Engineer: The target is the UPF0319 protein VF_1616 from Aliivibrio fischeri: AIQLTVPDEVELILVDNQEVKLESSFFSTTSTLDLENGKHQIVFRYNPVFKQGKDNIIVSSDIIVSTFSAEDKEISFKFPTYNSPEKAKAFNRDLNWELIDKNNNSIPFAQSQLIYNGMQVGRNIQFEVAKFNTTEHPAAFKEGMVTVTHKEIKNEQGDNTAEQMLHYWYEKADQATKERFLKSITNK

The starting design is a 90-residue minibinder: DNIERLKKDIIAEEKLEILEEKVKKLVKEIEEEKDPKRRLFLIFELRKTVDQWREVGKGSSVDLGKRWLKLVKMMRRVQEKVPIEYLLNN

How does it sit?

Analyst: Every structure and binding outcome here comes from computation, with nothing measured. The binder lies mainly along its third helix. There, Trp68, Leu69 and Val72 gather around target Ile58, while Lys70, Leu71 and Met74 meet target Phe26. Binder Arg76 forms a salt bridge with target Glu11 and hydrogen bonds with target Asn47 and Ser60. The first helix touches target Phe26 and Phe27, and the second and fourth reach target Met165 and Trp169.

Engineer: Is Met74Ala in the binder something I'd regret ordering, binding-wise?

Analyst: Not really; predicted binding is unchanged. Met74, on the third helix, rests against target Phe26, and alanine keeps no steady contact. Other binder residues also meet that ring, which may make the methionine dispensable. The starting design remains the current lead.

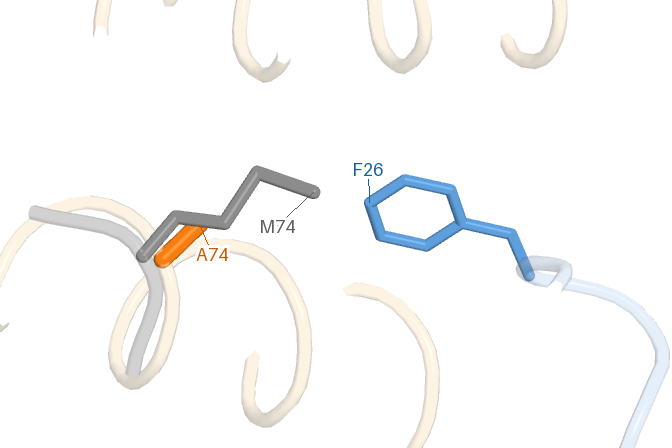
Met74Ala beside target Phe26, with the old side chain in gray, the new one in orange and the target in blue. Only one of the repeated predictions is pictured each time, with dashes for its possible hydrogen bonds; some don't hold up in repeat predictions, and the text doesn't count them.

Engineer: Explain how Gln79Glu changes binding.

Analyst: It boosts predicted binding and is carried forward. Gln79, late in the third helix, only grazes the target around Gln120 to Gly122. With glutamate the pose shifts, and the residue packs against target Val121 and makes a backbone-to-backbone hydrogen bond with target Gly122. Either side chain would permit that bond, so the benefit may come from how the helix settles, perhaps helped by negative charge near target Arg45.

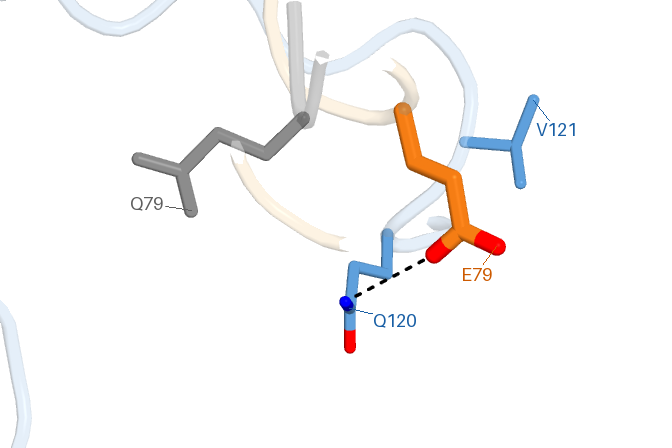
Gln79Glu with target Gln120 and Val121, the old binder overlaid on the new pose.

Engineer: Is it true that Trp68Thr/Glu80Ser would leave binding unaffected?

Analyst: No, binding is predicted to drop. Both sit on the third helix. Trp68 covers target Asn56 and Ile58, whereas the smaller threonine reaches only Asn56. Glu80 pairs with target Arg45 and lies against target Gln120, Arg123 and Ile125, while serine merely brushes that loop. Either loss could matter, and this step cannot separate them.

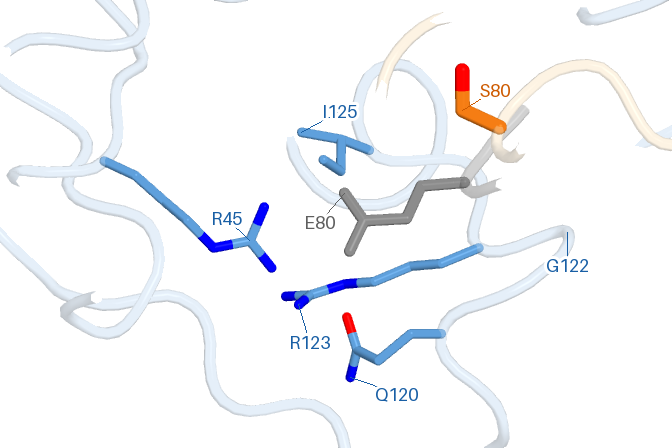
Glu80Ser among target Arg45, Gln120, Gly122, Arg123 and Ile125.

Engineer: Verdict on Glu32Lys/Lys70Asn/Arg76Gln?

Analyst: Severely detrimental in the prediction, with no reliable pose. In the current lead, Glu32 on the first helix has no lasting contact, but Lys70 lies against target Phe26 and Phe27 and bonds to the backbone of target Ser28. Arg76 ties together target Glu11, Asn47 and Ser60. Swapping two long, positive side chains for shorter, neutral ones plausibly breaks those links, though no single mutation can be blamed.

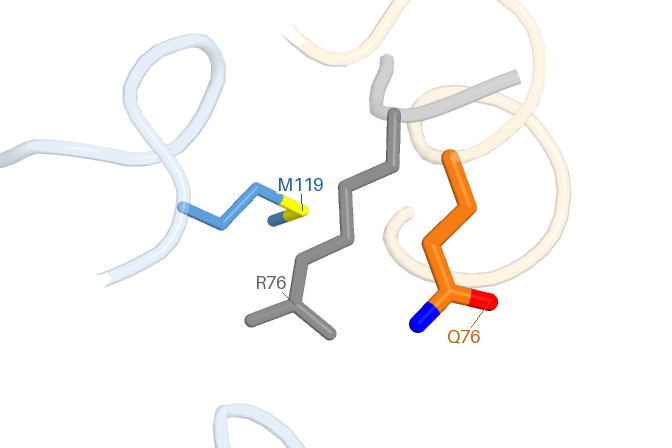
Arg76Gln with target Met119, the old binder overlaid on the new pose.

Engineer: Suppose Arg47Tyr were present. Would this become a poorer binder?

Analyst: Probably, though the prediction leaves some doubt. On the second helix, arginine and tyrosine alike only skim target Val121. The pose shifts and binder Lys34 reaches target Trp169, but the contacts don't explain a decline. Arg47 stays.

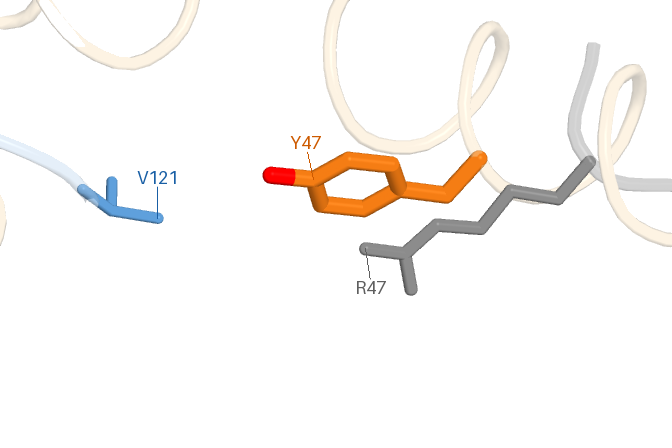
Arg47Tyr beside target Val121.

Engineer: After Arg47Phe/Lys58Arg/Val62Leu, how well does it bind?

Analyst: Less well than the current lead, by prediction. Phe47 finds aromatic partners in target Tyr168 and Trp169. Arg58, also on the second helix, gains a salt bridge to target Asp55, and loop residue Leu62 grazes target Lys51. The old residues made little or no contact. However, the binder shifts, separating its Trp68 from target Asn56 and its Leu71 from target Phe26. The new contacts may come at the expense of the third helix's fit.

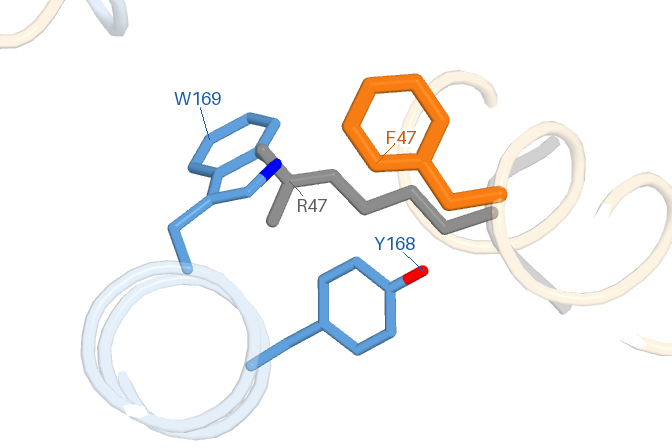
Arg47Phe with target Tyr168 and Trp169, the old binder overlaid on the new pose.

Engineer: Would I regret ordering Leu69His/Met74Val/Glu79Val?

Analyst: Probably; predicted binding gets far worse, and no trustworthy pose emerges. Leu69 normally nestles against target Asn47, Val49 and Ile58, a largely hydrophobic patch that may suit polar histidine poorly. Met74 meets target Phe26, and Glu79 meets target Val121 and Gly122. Valine is a poor helix former, so adding two could also unsettle the third helix. These causes remain entangled.

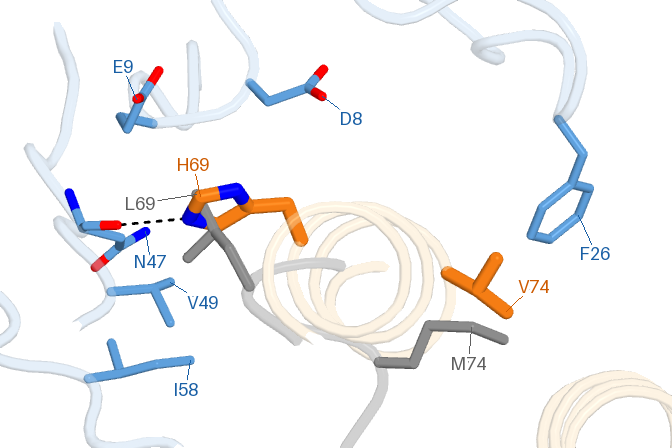
Leu69His/Met74Val with target Asp8, Glu9, Phe26, Asn47, Val49 and Ile58.

Engineer: Briefly, how does Val27Ile/Leu71Ala change binding?

Analyst: It leaves modelled binding as is, so neither is kept. Position 27, on the first helix, has no steady contact either way. Trimming Leu71 removes most of its packing against target Phe26, while a shifted pose brings binder Leu6 and Asp9 onto target Trp169. Either that leucine contributes little or the new contacts compensate.

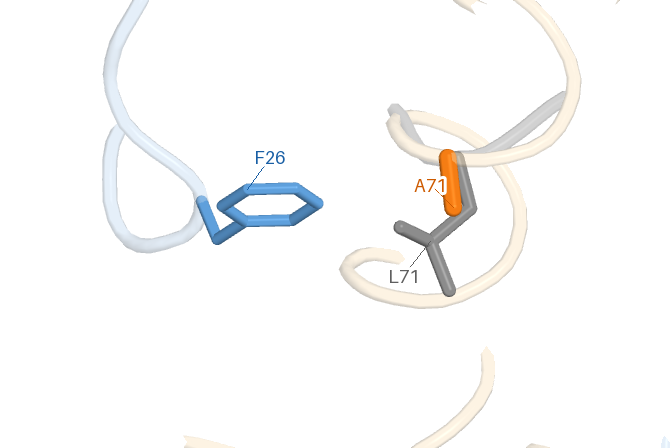
Leu71Ala beside target Phe26, the old binder overlaid on the new pose.

Engineer: Would Leu64Ala/Glu80Ser leave binding unaffected?

Analyst: Yes, essentially unaffected in the prediction, and the current lead stands. Loop position 64 only skims target Asn56 with either residue. Ser80 again gives up the salt bridge to target Arg45, while the binder moves and its Arg54 pairs with target Asp55. Since serine is tolerated here, suspicion for the earlier Trp68Thr/Glu80Ser decline leans toward Thr68, without proving it.

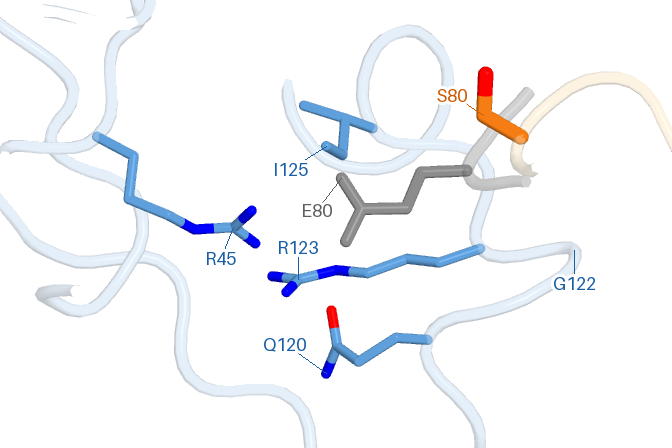
Glu80Ser with target Arg45, Gln120, Gly122, Arg123 and Ile125.

Engineer: Verdict on Trp68Tyr/Leu69Ile/Val72Leu?

Analyst: Slightly beneficial, as computed, and all three enter the current lead. Tyr68 preserves the aromatic packing against target Asn56 and Ile58. Ile69 keeps target Val49 and Ile58 but trades Asn47 for Glu9, and Leu72 meets target Ile58 as valine did. Elsewhere, binder Arg54 gains a salt bridge with target Asp55 and a hydrogen bond to the backbone of target Asn56. These conservative mutations may refine the hydrophobic fit, but the credit belongs to the set.

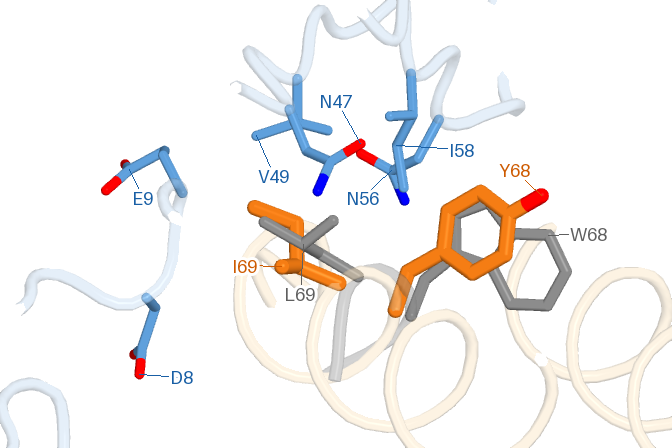
Trp68Tyr/Leu69Ile with target Asp8, Glu9, Asn47, Val49, Asn56 and Ile58.

Engineer: Suppose Arg47Tyr/Ser60Trp/Arg67Trp were present. Would it be a poorer binder?

Analyst: Yes, a far poorer one is predicted, with no dependable pose. All three original residues lie at the rim: Arg47 near target Gln120 and Val121, loop residue Ser60 near target Lys51, and third-helix Arg67 near target Phe26 and Phe27. Such faint contacts don't explain so large a fall. Bulky rings might crowd the rim or disturb the binder's fold.

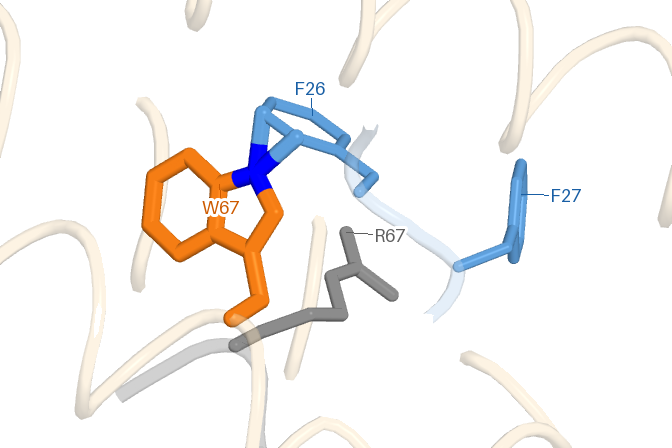
Arg67Trp beside target Phe26 and Phe27.

Engineer: After Ile69Leu/Glu80Ser/Ile84Lys, how well does it bind?

Analyst: It is expected to bind about as well as before, so the set is not adopted. Leu69 exchanges target Glu9 for Asp8 and Asn47. Lys84, on the fourth helix, hydrogen bonds to target Tyr116 and touches target Gly122, where isoleucine had no steady partner. Ser80 loses the glutamate's links to target Arg45 and Gln120, and in the shifted pose binder Glu20 and Lys24 leave target Phe26. Gains and losses may cancel.

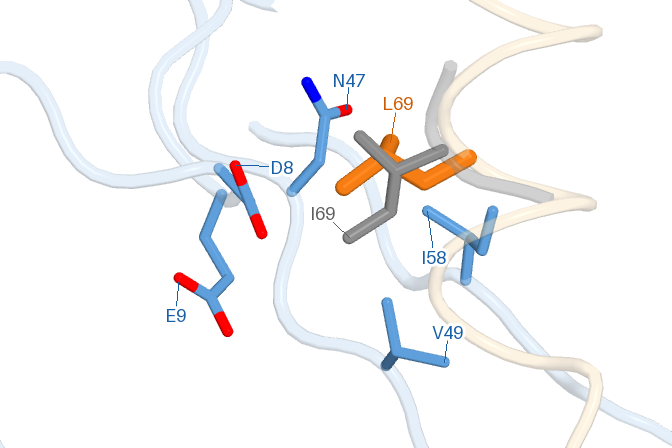
Ile69Leu with target Asp8, Glu9, Asn47, Val49 and Ile58.

Engineer: Is Leu72Asn/Glu80Phe an order I'd regret?

Analyst: Probably; modelled binding gets worse. Asn72 still touches target Ile58, but a polar amide is likely a poorer match for it than leucine. Phe80 lies against target Ile13, Arg123 and Ile125, forfeiting the salt bridge to target Arg45 and the hydrogen bond to target Gln120. The pose also moves, and either mutation could be responsible.

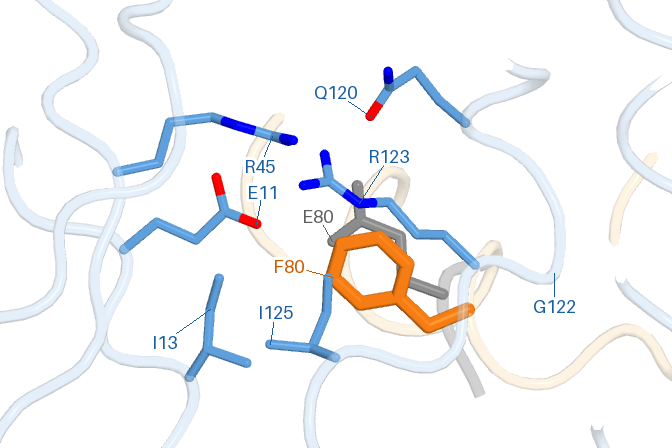
Glu80Phe with target residues including Ile13, Arg45, Gln120, Arg123 and Ile125, the old binder overlaid on the new pose.

Engineer: What does Arg67Met/Arg76Tyr do to binding?

Analyst: It sharply erodes predicted binding, leaving no credible pose. Arg67 only brushes target Phe26 and Phe27, whereas Arg76 bonds to target Glu11, Asn47 and Ser60, despite the like charge of target Arg45 nearby. Tyrosine cannot supply that salt bridge. Both steps that replace Arg76 fare very badly, which suggests it is an anchor, although neither changes it alone.

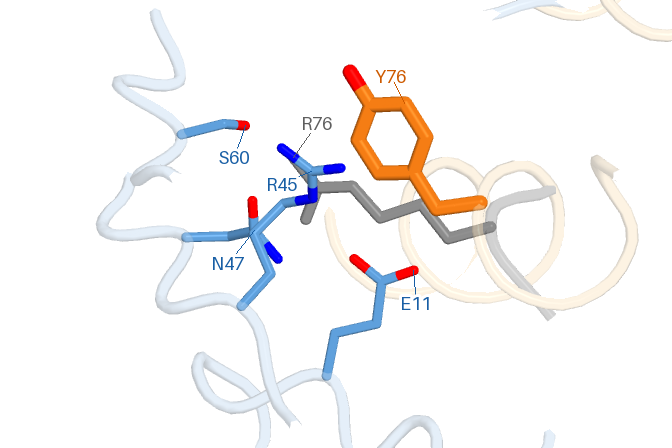
Arg76Tyr with target Glu11, Arg45, Asn47 and Ser60, the old binder overlaid on the new pose.

Engineer: Is it true that Val62Leu/Ile69Leu would leave binding unaffected?

Analyst: No, predicted binding rises, and both are kept. Leu62 grazes target Lys51, where valine had no steady contact. Leu69 again leaves target Glu9 for Asp8 and Asn47 while holding Val49 and Ile58. Farther along, binder Glu80 and Lys81 gain backbone hydrogen bonds with target Ile125 and Arg123, respectively. Leucine's shape may seat the helix better, but each mutation appeared earlier in a set that brought no gain, so the benefit seems to depend on context.

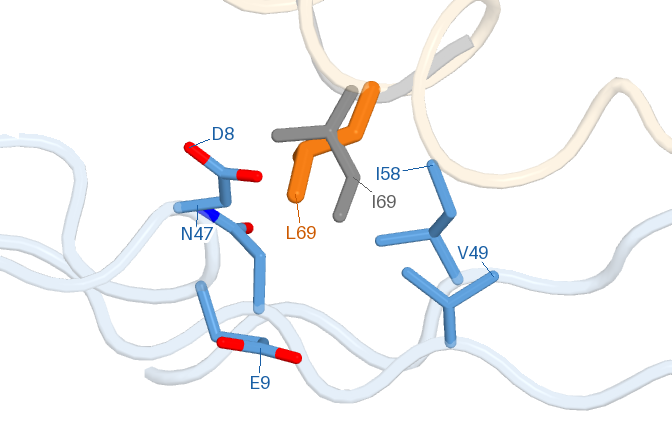
Ile69Leu among target Asp8, Glu9, Asn47, Val49 and Ile58.

Engineer: Which design comes out best overall?

Analyst: The one carrying Val62Leu/Trp68Tyr/Val72Leu/Gln79Glu, with position 69 back at leucine. It is predicted to bind far better than the start, with a confidently modelled interface: DNIERLKKDIIAEEKLEILEEKVKKLVKEIEEEKDPKRRLFLIFELRKTVDQWREVGKGSSLDLGKRYLKLLKMMRRVEEKVPIEYLLNN

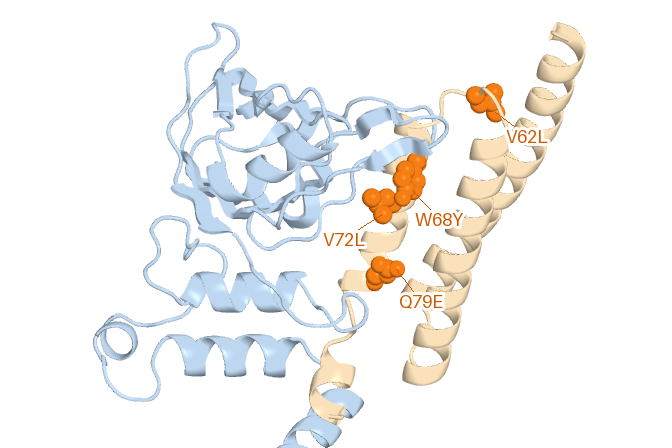
The final complex, with the target in pale blue, the binder in pale orange and side chains that differ from the start as orange spheres.

Engineer: So what does this target want from a binder?

Analyst: The predictions favor a third helix that covers the target's Val49 and Ile58 patch with an aromatic residue at binder position 68 and leucines at 69 and 72. They favor Arg76 facing target Glu11, Asn47 and Ser60, and glutamate at 79, the only mutation to improve things alone. Around that core, the best design has Leu62 in the preceding loop, pairs Arg54 and Lys58 with target Asp55, and bonds the backbone of residues 80 to 82 to target Arg123 through Ile125.

Alanine at binder position 71 or 74 appears tolerable, as does serine at 80 in some combinations. The predictions disfavor replacing Arg76, putting polar residues at 69 or 72 or threonine at 68, and adding aromatic bulk at rim positions 47, 60 and 67, though most of those warnings rest on mutations made together.